Acetolactate synthase from Maritimibacter, or possibly one domain of it, presents a mixed chemical problem. At this site, small residues and exposed backbone lie among histidines and acidic side chains, so an antibody Fv must cover nonpolar surface without stranding polar groups. All structures and effects described here are unverified predictions from a structural model.

Target sequence: MRRHIYFTTTEGYAGLIRPLDHARRMGFDLISVAAHQHGEGLDVTLTLAGLTDGAVATLAARIDGGLGCAITAPSEVAA

Starting Fv: VH: EVQLVESGGGLIQPGGSLRLSCAASGFTFSSYRMSWVRQAPGKGLEWVSVILPNGYTFYADSVKGRFTISRDNSKNTLYLQMSSLRAEDTAVYYCARIKFTYLEYWGQGTMVTVSS VL: DIQMTQSPFTLSASVGDRVTITCRASQSGSKYLNWYQQKPGKAPKLLIYAISKLQSGVPSRFSGSESGTDFTLTISSLQPEDFATYYCQQHSMGIYTFGQGTKVEIK

Computed backbone of the complex, before any changes:
């Protein structure tokens, strides 16, 4: 089942790469990444698959706890 | 110049419904997360709701199921549909533009009074 | 749930005083704390974001700092226009939480 994670970052490439690396290390399948610059930050949507809802929640919490990153919406089922 | 102008406040009876509007100008409205924040008379600030550019919404527990935030990007307007209003919903309601984790710009507010 | 506790609730001060206001998180995880000023009858105004960064147009007498779970707003020399109510605010997992406010009054 596919899940969306929504977050924002002020850290440019690092703010995108670190969450992706967390997802890779946890064993997620990466379906898509969408990132749009708004002012000095990026608004990012990750679409992931291959793991449980608990794993998604863990990744979301790690992203929210990361430097210059913040979750902007609860995760949701992707189409 | 960023401007946010709220409207639609007024006096309403408990159990009633009311829709607030926030007209936005001076920025690309469709690109920003937007929020409603309220302040009861003589009290502090309480976050109410947020809407993302893609239309996803989140609510404070105190209003969940009764309030609906929405946006019309073609009109640069944010809305708050309030229903099942209670006396404790009496407040000035502010519209705000979000950047990262903070409320960067605020409107001047519109007063909602819920009283019999 | 993160709760923000501000102290003091009310502070009496004279022009020229150094004023400090503290905001404490109930749990660790307050990474990005912001400060707002609200004058009577007016909307809140962002003063400080990301703990210590001044919003454009905010005088340099305002500063923010962090020690553990304590966050401090400091006004180095209080001016007449600084008599207002100040709020801290943080964000966690899409939720915005405000402190209860600190009213700074003229002595």
């Amino acid at each position: 089942m596919r899940r969306h994670i929504y977050f924002t970052t002020t850290e440019g490439y690092a703010g995108l790469i670190r969450p992706l690396d967390h997802a890779r290390r946890m064993g997620f399948d990466l379906i898509s990444v969408a990132a749009h610059q708004h002012g000095e930050g990026l608004d990012v949507t990750l679409t992931l698959a291959g793991l449980t809802d608990g794993a998604v929640a863990t990744l979301a919490a790690r992203i929210d706890g990361g430097l210059g990153c913040a979750i902007t919406a609860p995760s949701e089922v992707a189409a | 110049e960023v401007q946010l102008v709220e409207s639609g406040g007024g006096l309403i009876q408990p159990g009633g419904s009311l829709r607030l509007s926030c007209a936005a100008s001076g920025f690309t409205f469709s690109s920003y997360r937007m929020s409603w924040v309220r302040q009861a008379p003589g009290k502090g600030l309480e976050w109410v709701s947020v809407i993302l550019p893609n239309g996803y919404t989140f609510y404070a527990d105190s209003v969940k199921g009764r309030f609906t935030i929405s946006r019309d990007n073609s009109k640069n307007t944010l809305y708050l549909q309030m229903s099942s209003l209670r006396a404790e919903d009496t407040a000035v309601y502010y519209c705000a533009r979000i950047k990262f984790t903070y409320l960067e710009y605020w409107g001047q507010g519109t007063m909602v009074t819920v009283s019999s | 749930d993160i709760q923000m506790t501000q102290s003091p609730f009310t502070l009496s001060a004279s022009v020229g005083d150094r004023v400090t206001i503290t905001c404490r998180a109930s749990q660790s995880g307050s990474k990005y704390l912001n400060w707002y000023q609200q004058k009577p009858g007016k909307a809140p105004k962002l003063l400080i974001y990301a703990i210590s960064k001044l919003q454009s147009g905010v005088p340099s007498r305002f500063s923010g700092s962090e020690s553990g779970t304590d966050f401090t707003l400091t006004i180095s020399s209080l001016q007449p226009e600084d008599f207002a109510t100040y709020y801290c605010q943080q964000h966690s997992m899409g939720i915005y939480t405000f402190g209860q406010g600190t009213k700074v009054e003229i002595k």

Numbering is sequential along each chain. Binder residues are marked VH or VL, and unmarked residues belong to the target.

## Mutant 1

VH F100->Y accompanies VL Y32->I. The phenylalanine rests against T8, T10, G68, C69 and A70, while the tyrosine hydrogen-bonds to the G66 and G68 backbone. Next to the parent sequence, this mutant is predicted to bind far worse. No reliable pose emerges. The added hydroxyl may fit poorly, or the lost hydrogen bonds may matter.

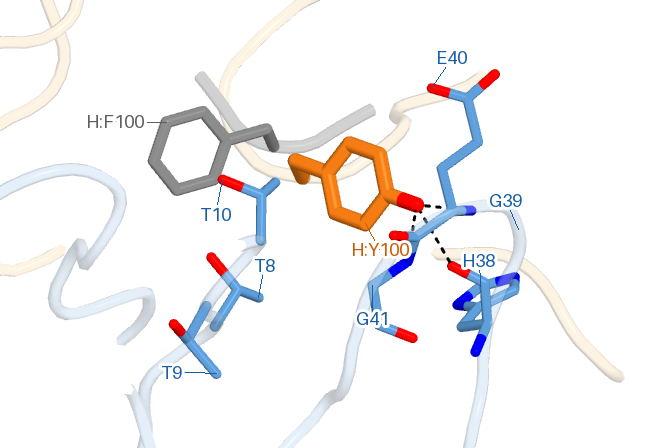
VH F100->Y near T8, T9 and T10, with the old side chain gray, the new one orange and target residues blue. Throughout, dashed lines are the polar contacts of just the one model drawn; the text counts only contacts that most of the models share.

## Mutant 2

VL K31->S replaces a lysine grazing G65 and L67, and VL Y32->H replaces the backbone-binding tyrosine. Together they leave predicted affinity about unchanged, so the parent sequence stays. The serine makes no lasting contact. The histidine lies against A70 and bonds to the D64 and C69 backbone, suggesting that another polar ring can serve here.

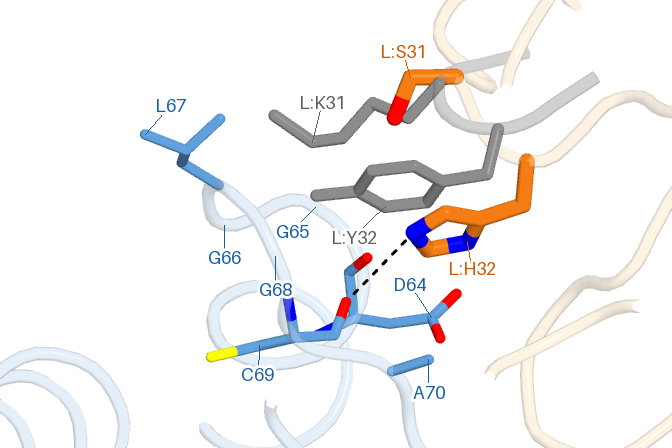
VL Y32->H and VL K31->S beside target residues D64 to A70.

## Mutant 3

The substitutions are VH S31->F, VH Y56->H, VH F58->R and VH K99->V. The old residues respectively touch H38, contact Y6 and hydrogen-bond to E76, cover P74, and brush E40. The changes render the modelled binder far less sticky. Without a credible pose, the loss cannot be traced to any one of them.

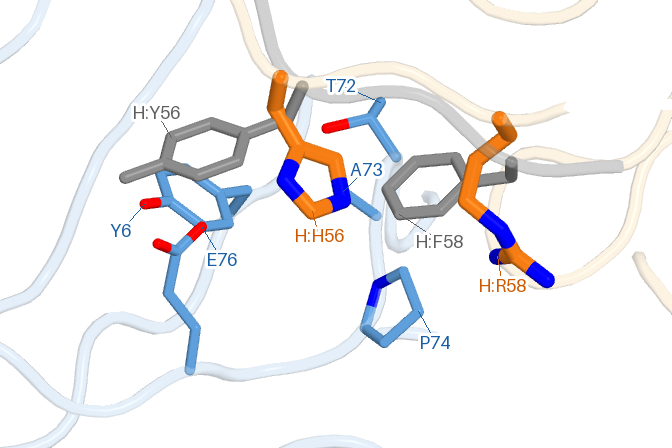
VH Y56->H and VH F58->R near Y6, P74 and E76.

## Mutant 4

VH F100->L exchanges the ring lying against T8 and T10 for a branched chain, and VH Y102->R replaces a residue with no stable target contact. The pair severely compromises predicted affinity, leaving the pose uncertain. Leucine may cover this patch poorly, although the new charge could also be responsible.

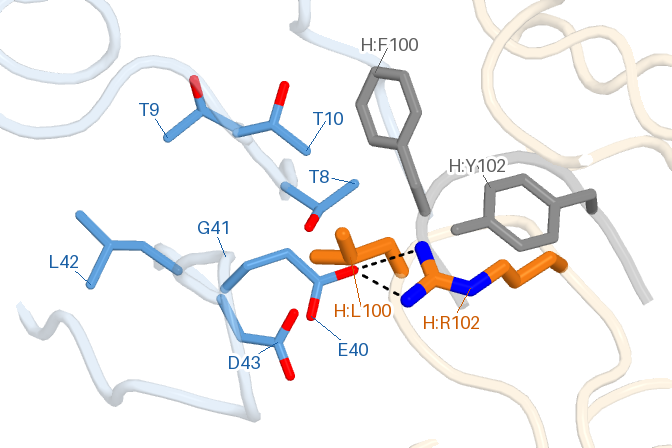
VH F100->L and VH Y102->R near T8, T10 and E40.

## Mutant 5

VH P53->N and VH K99->L alter residues that only skim D43 and E40, respectively. In the model, the combination seems to help binding, and it becomes the parent sequence. The asparagine hydrogen-bonds to D43, while the leucine brushes H38, E40 and G41. VH R33 gains a salt bridge to D43 and a hydrogen bond to T8. This polar network plausibly outweighs the packing that VL M93 loses on A60 and A61.

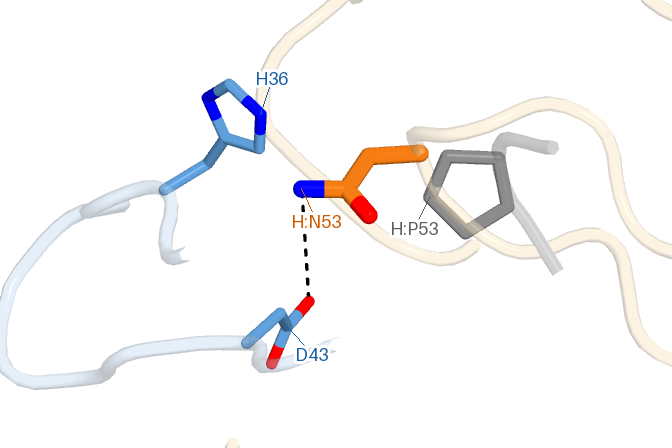
VH P53->N near H36 and D43.

## Mutant 6

VH N54->E replaces a hydrogen-bond partner of T45, and VH F100->L removes the ring from T8, T9, T10, C69 and A70. This mutant is expected to bind far worse than the parent sequence and has no dependable pose. A second loss involving this leucine casts suspicion on it, though glutamate may also suit the acidic site poorly.

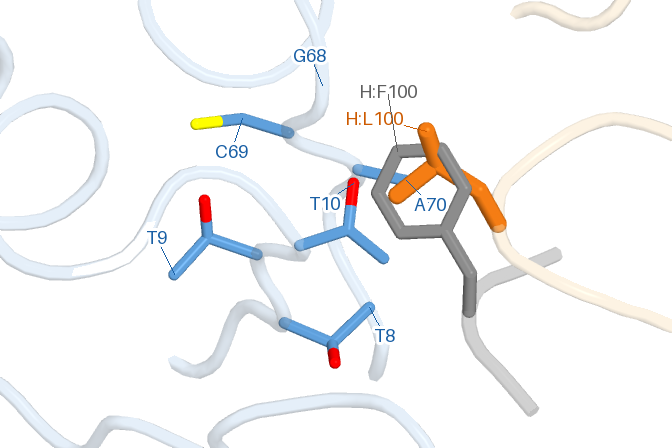
VH F100->L among T8, T9, T10, C69 and A70.

## Mutant 7

VH L52->I changes a residue touching Y6 and A73, and VH Y56->R changes one spanning Y6, A73, P74 and E76. The effect is a steep fall in predicted affinity. Isoleucine keeps both contacts, and arginine bonds to Y6 and forms a salt bridge with E76. That exposed ion pair may not repay the lost nonpolar cover or the broken bond between VH R33 and T8.

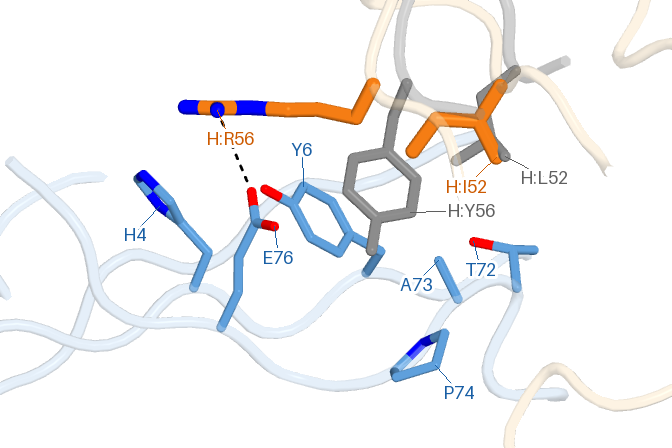
VH Y56->R and VH L52->I near Y6, A73 and E76.

## Mutant 8

VH Y56->G strips away the same tyrosine, while VL S92->E replaces a serine hydrogen-bonded to D64. These changes make the binder much less adhesive in the model. Glycine holds no contact, and glutamate scarcely reaches D64. Lost packing and repulsion between carboxylates are both plausible causes.

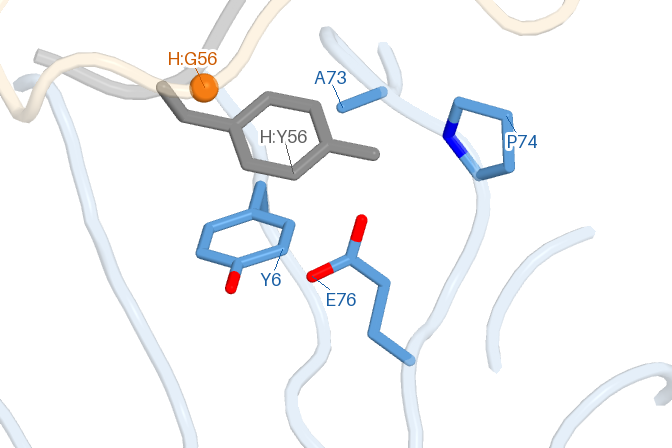
VH Y56->G near Y6, A73, P74 and E76.

## Mutant 9

VH S31->P, VH N53->R, VH Y56->L and VL H91->M come together. The old residues respectively touch H38, bond to D43, span Y6 and its neighbors, and bond to the I71 backbone. The set boosts predicted affinity and becomes the parent sequence. Proline keeps the H38 contact, arginine packs against and hydrogen-bonds to H36, leucine retains Y6, and methionine covers A70 and T72. Longer reach and nonpolar fit may both contribute, but no substitution earns individual credit.

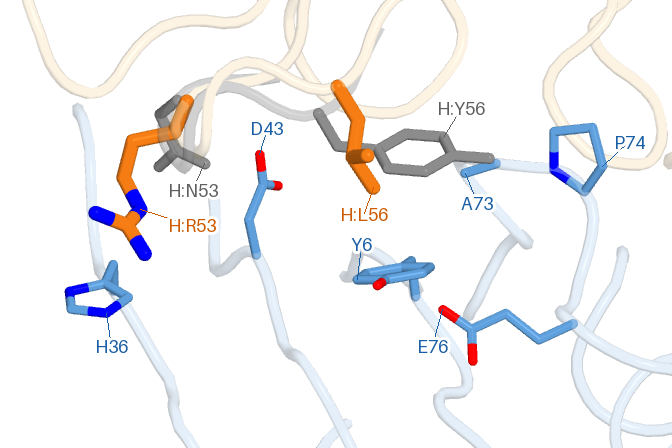
VH Y56->L and VH N53->R with Y6, H36 and D43.

## Mutant 10

VL Y32->N replaces a ring that covers G65 and G68 and bonds to the G68 backbone. VL M91->Q replaces the methionine on A70 and T72. The pair appears to hurt modelled binding badly. Asparagine merely grazes C69, and glutamine bonds to the I71 backbone, probably a poor trade for the packing surrendered.

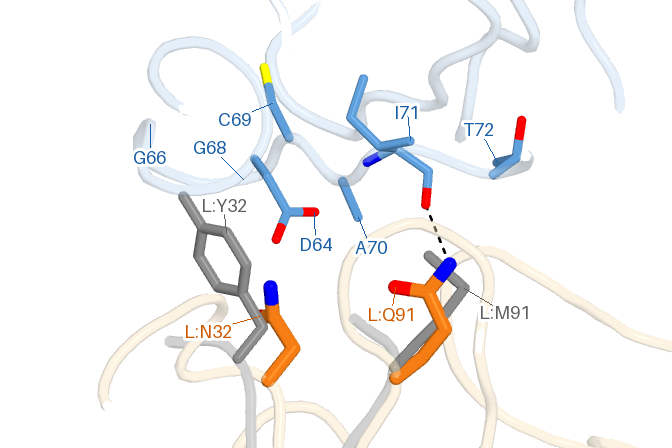
VL M91->Q and VL Y32->N near G68, A70, I71 and T72.

## Mutant 11

VH L99->K restores lysine where leucine brushes H38, E40 and G41, and VL Y32->F deletes the hydroxyl from the tyrosine bonded to G68. Compared with the parent sequence, predicted binding is worse. Lysine remains peripheral, and phenylalanine packs on G65, G68 and A70 without hydrogen bonding. VH Y32 also loses its bond to the G39 backbone, so two missing bonds may explain the decline.

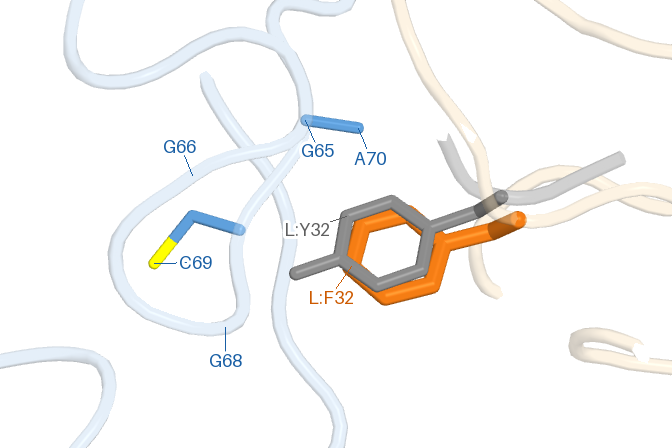
VL Y32->F beside G65, G68 and A70.

## Mutant 12

VH N54->I changes a residue just reaching Y6, and VH F58->W enlarges the ring on A73 and P74. Computed affinity stays about level, and the parent sequence is retained. Isoleucine settles against Y6, and tryptophan extends to T72 and V77. The contacts do not explain why this extra packing brings no gain.

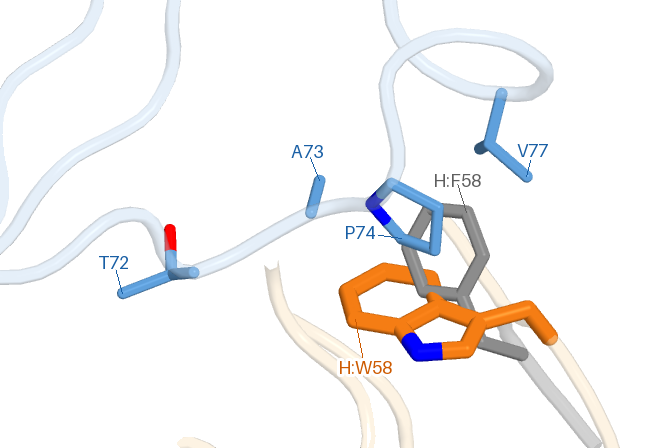
VH F58->W over T72, A73, P74 and V77.

## Mutant 13

This mutant combines VH R53->K, VH F58->Y, VL S30->R and VL Y32->F. The old residues respectively bond to H36, cover A73 and P74, skim G65, and bond to G68. The resulting binder is predicted to be far less sticky. The new tyrosine keeps its packing and the arginine pairs with D64, but the lysine contacts nothing consistently. Lost hydrogen bonds to H36, G68, G39 and T8 probably dominate.

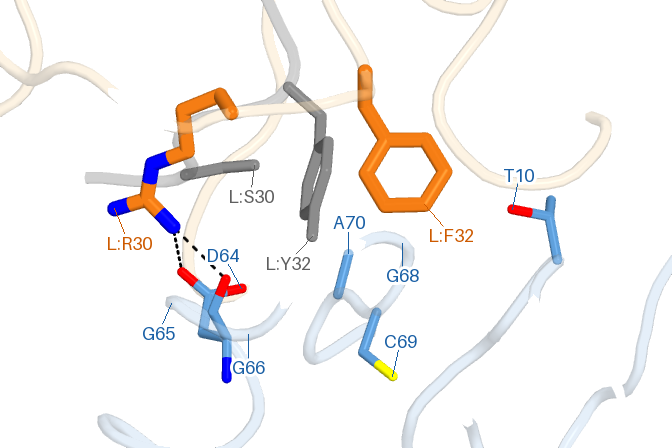
VL Y32->F and VL S30->R near D64, G65 and G68.

## Mutant 14

VH L52->N, VH R53->K and VH L56->F alter residues that respectively graze T72 and A73, bond to H36, and touch Y6. VL G94->D replaces a glycine bonded backbone to backbone with I71. The substitutions sharply weaken expected affinity. The Fv adopts a different pose, with the altered VH residues along D64 to L67. Aspartate may disturb the backbone pairing, though the cause is not isolated.

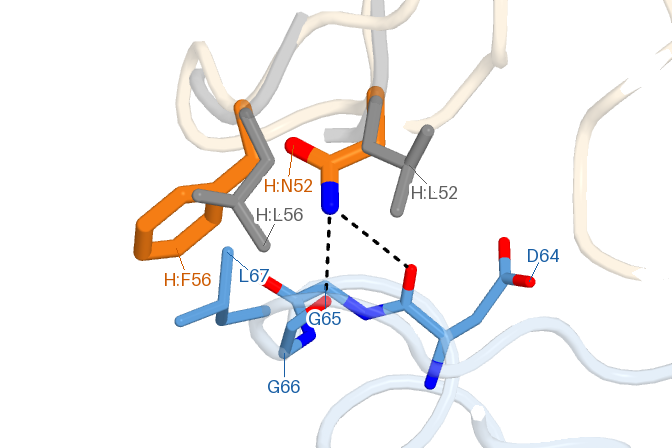
VH L52->N and VH L56->F near D64 to L67, with the old binder laid onto the new pose.

## Mutant 15

The substitutions are VH Y32->V, VH L52->F, VH F100->W and VL K31->L. The old residues respectively touch H38 and bond to G39, graze T72 and A73, lie between the T8 strand and C69, and skim G65. Together they seem to harm predicted binding greatly. Tryptophan bonds to the G68 backbone and phenylalanine meets T72, but valine keeps only H38 and leucine lacks contact. VH R33 loses its packing on T8 and T72, perhaps crowded by the larger rings.

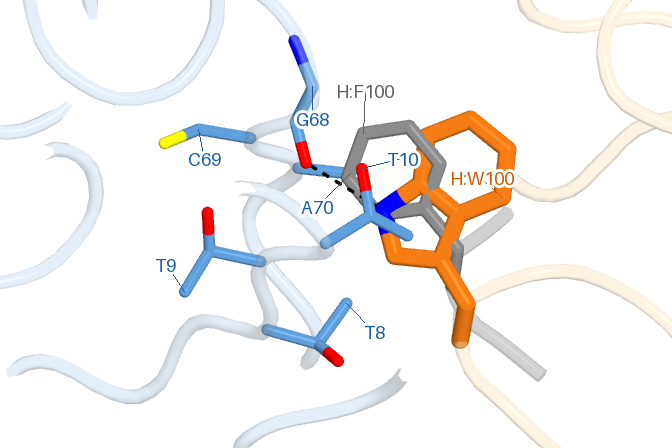
VH F100->W among T8, T9, T10 and G68.

## What the predictions favor

The best design is mutant 9, predicted to bind far better than the starting Fv. It carries VH S31->P, VH P53->R, VH Y56->L, VH K99->L and VL H91->M.

Final sequence: VH: EVQLVESGGGLIQPGGSLRLSCAASGFTFSPYRMSWVRQAPGKGLEWVSVILRNGLTFYADSVKGRFTISRDNSKNTLYLQMSSLRAEDTAVYYCARILFTYLEYWGQGTMVTVSS VL: DIQMTQSPFTLSASVGDRVTITCRASQSGSKYLNWYQQKPGKAPKLLIYAISKLQSGVPSRFSGSESGTDFTLTISSLQPEDFATYYCQQMSMGIYTFGQGTKVEIK

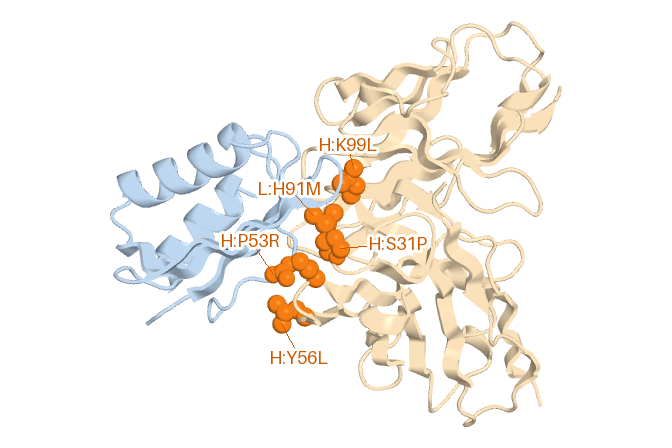
The final complex, with the target pale blue, the binder pale orange and side chains that differ from the start as orange spheres.

The predictions favor phenylalanine at VH 100, against T8 to T10, G68 and C69, with arginines at VH 33 for T8 and D43 and at VH 53 for H36. They favor tyrosine at VH 32 and a hydrogen-bonding ring at VL 32, both addressing target backbone. Nonpolar side chains suit VH 56, VH 58 and VL 91, while VL S92, VL M93 and VL G94 hold D64 and I71.

They disfavor replacing VH F100, adding acidic residues and trading packing or hydrogen bonds for peripheral salt bridges, although each of these changes is seen only alongside other substitutions.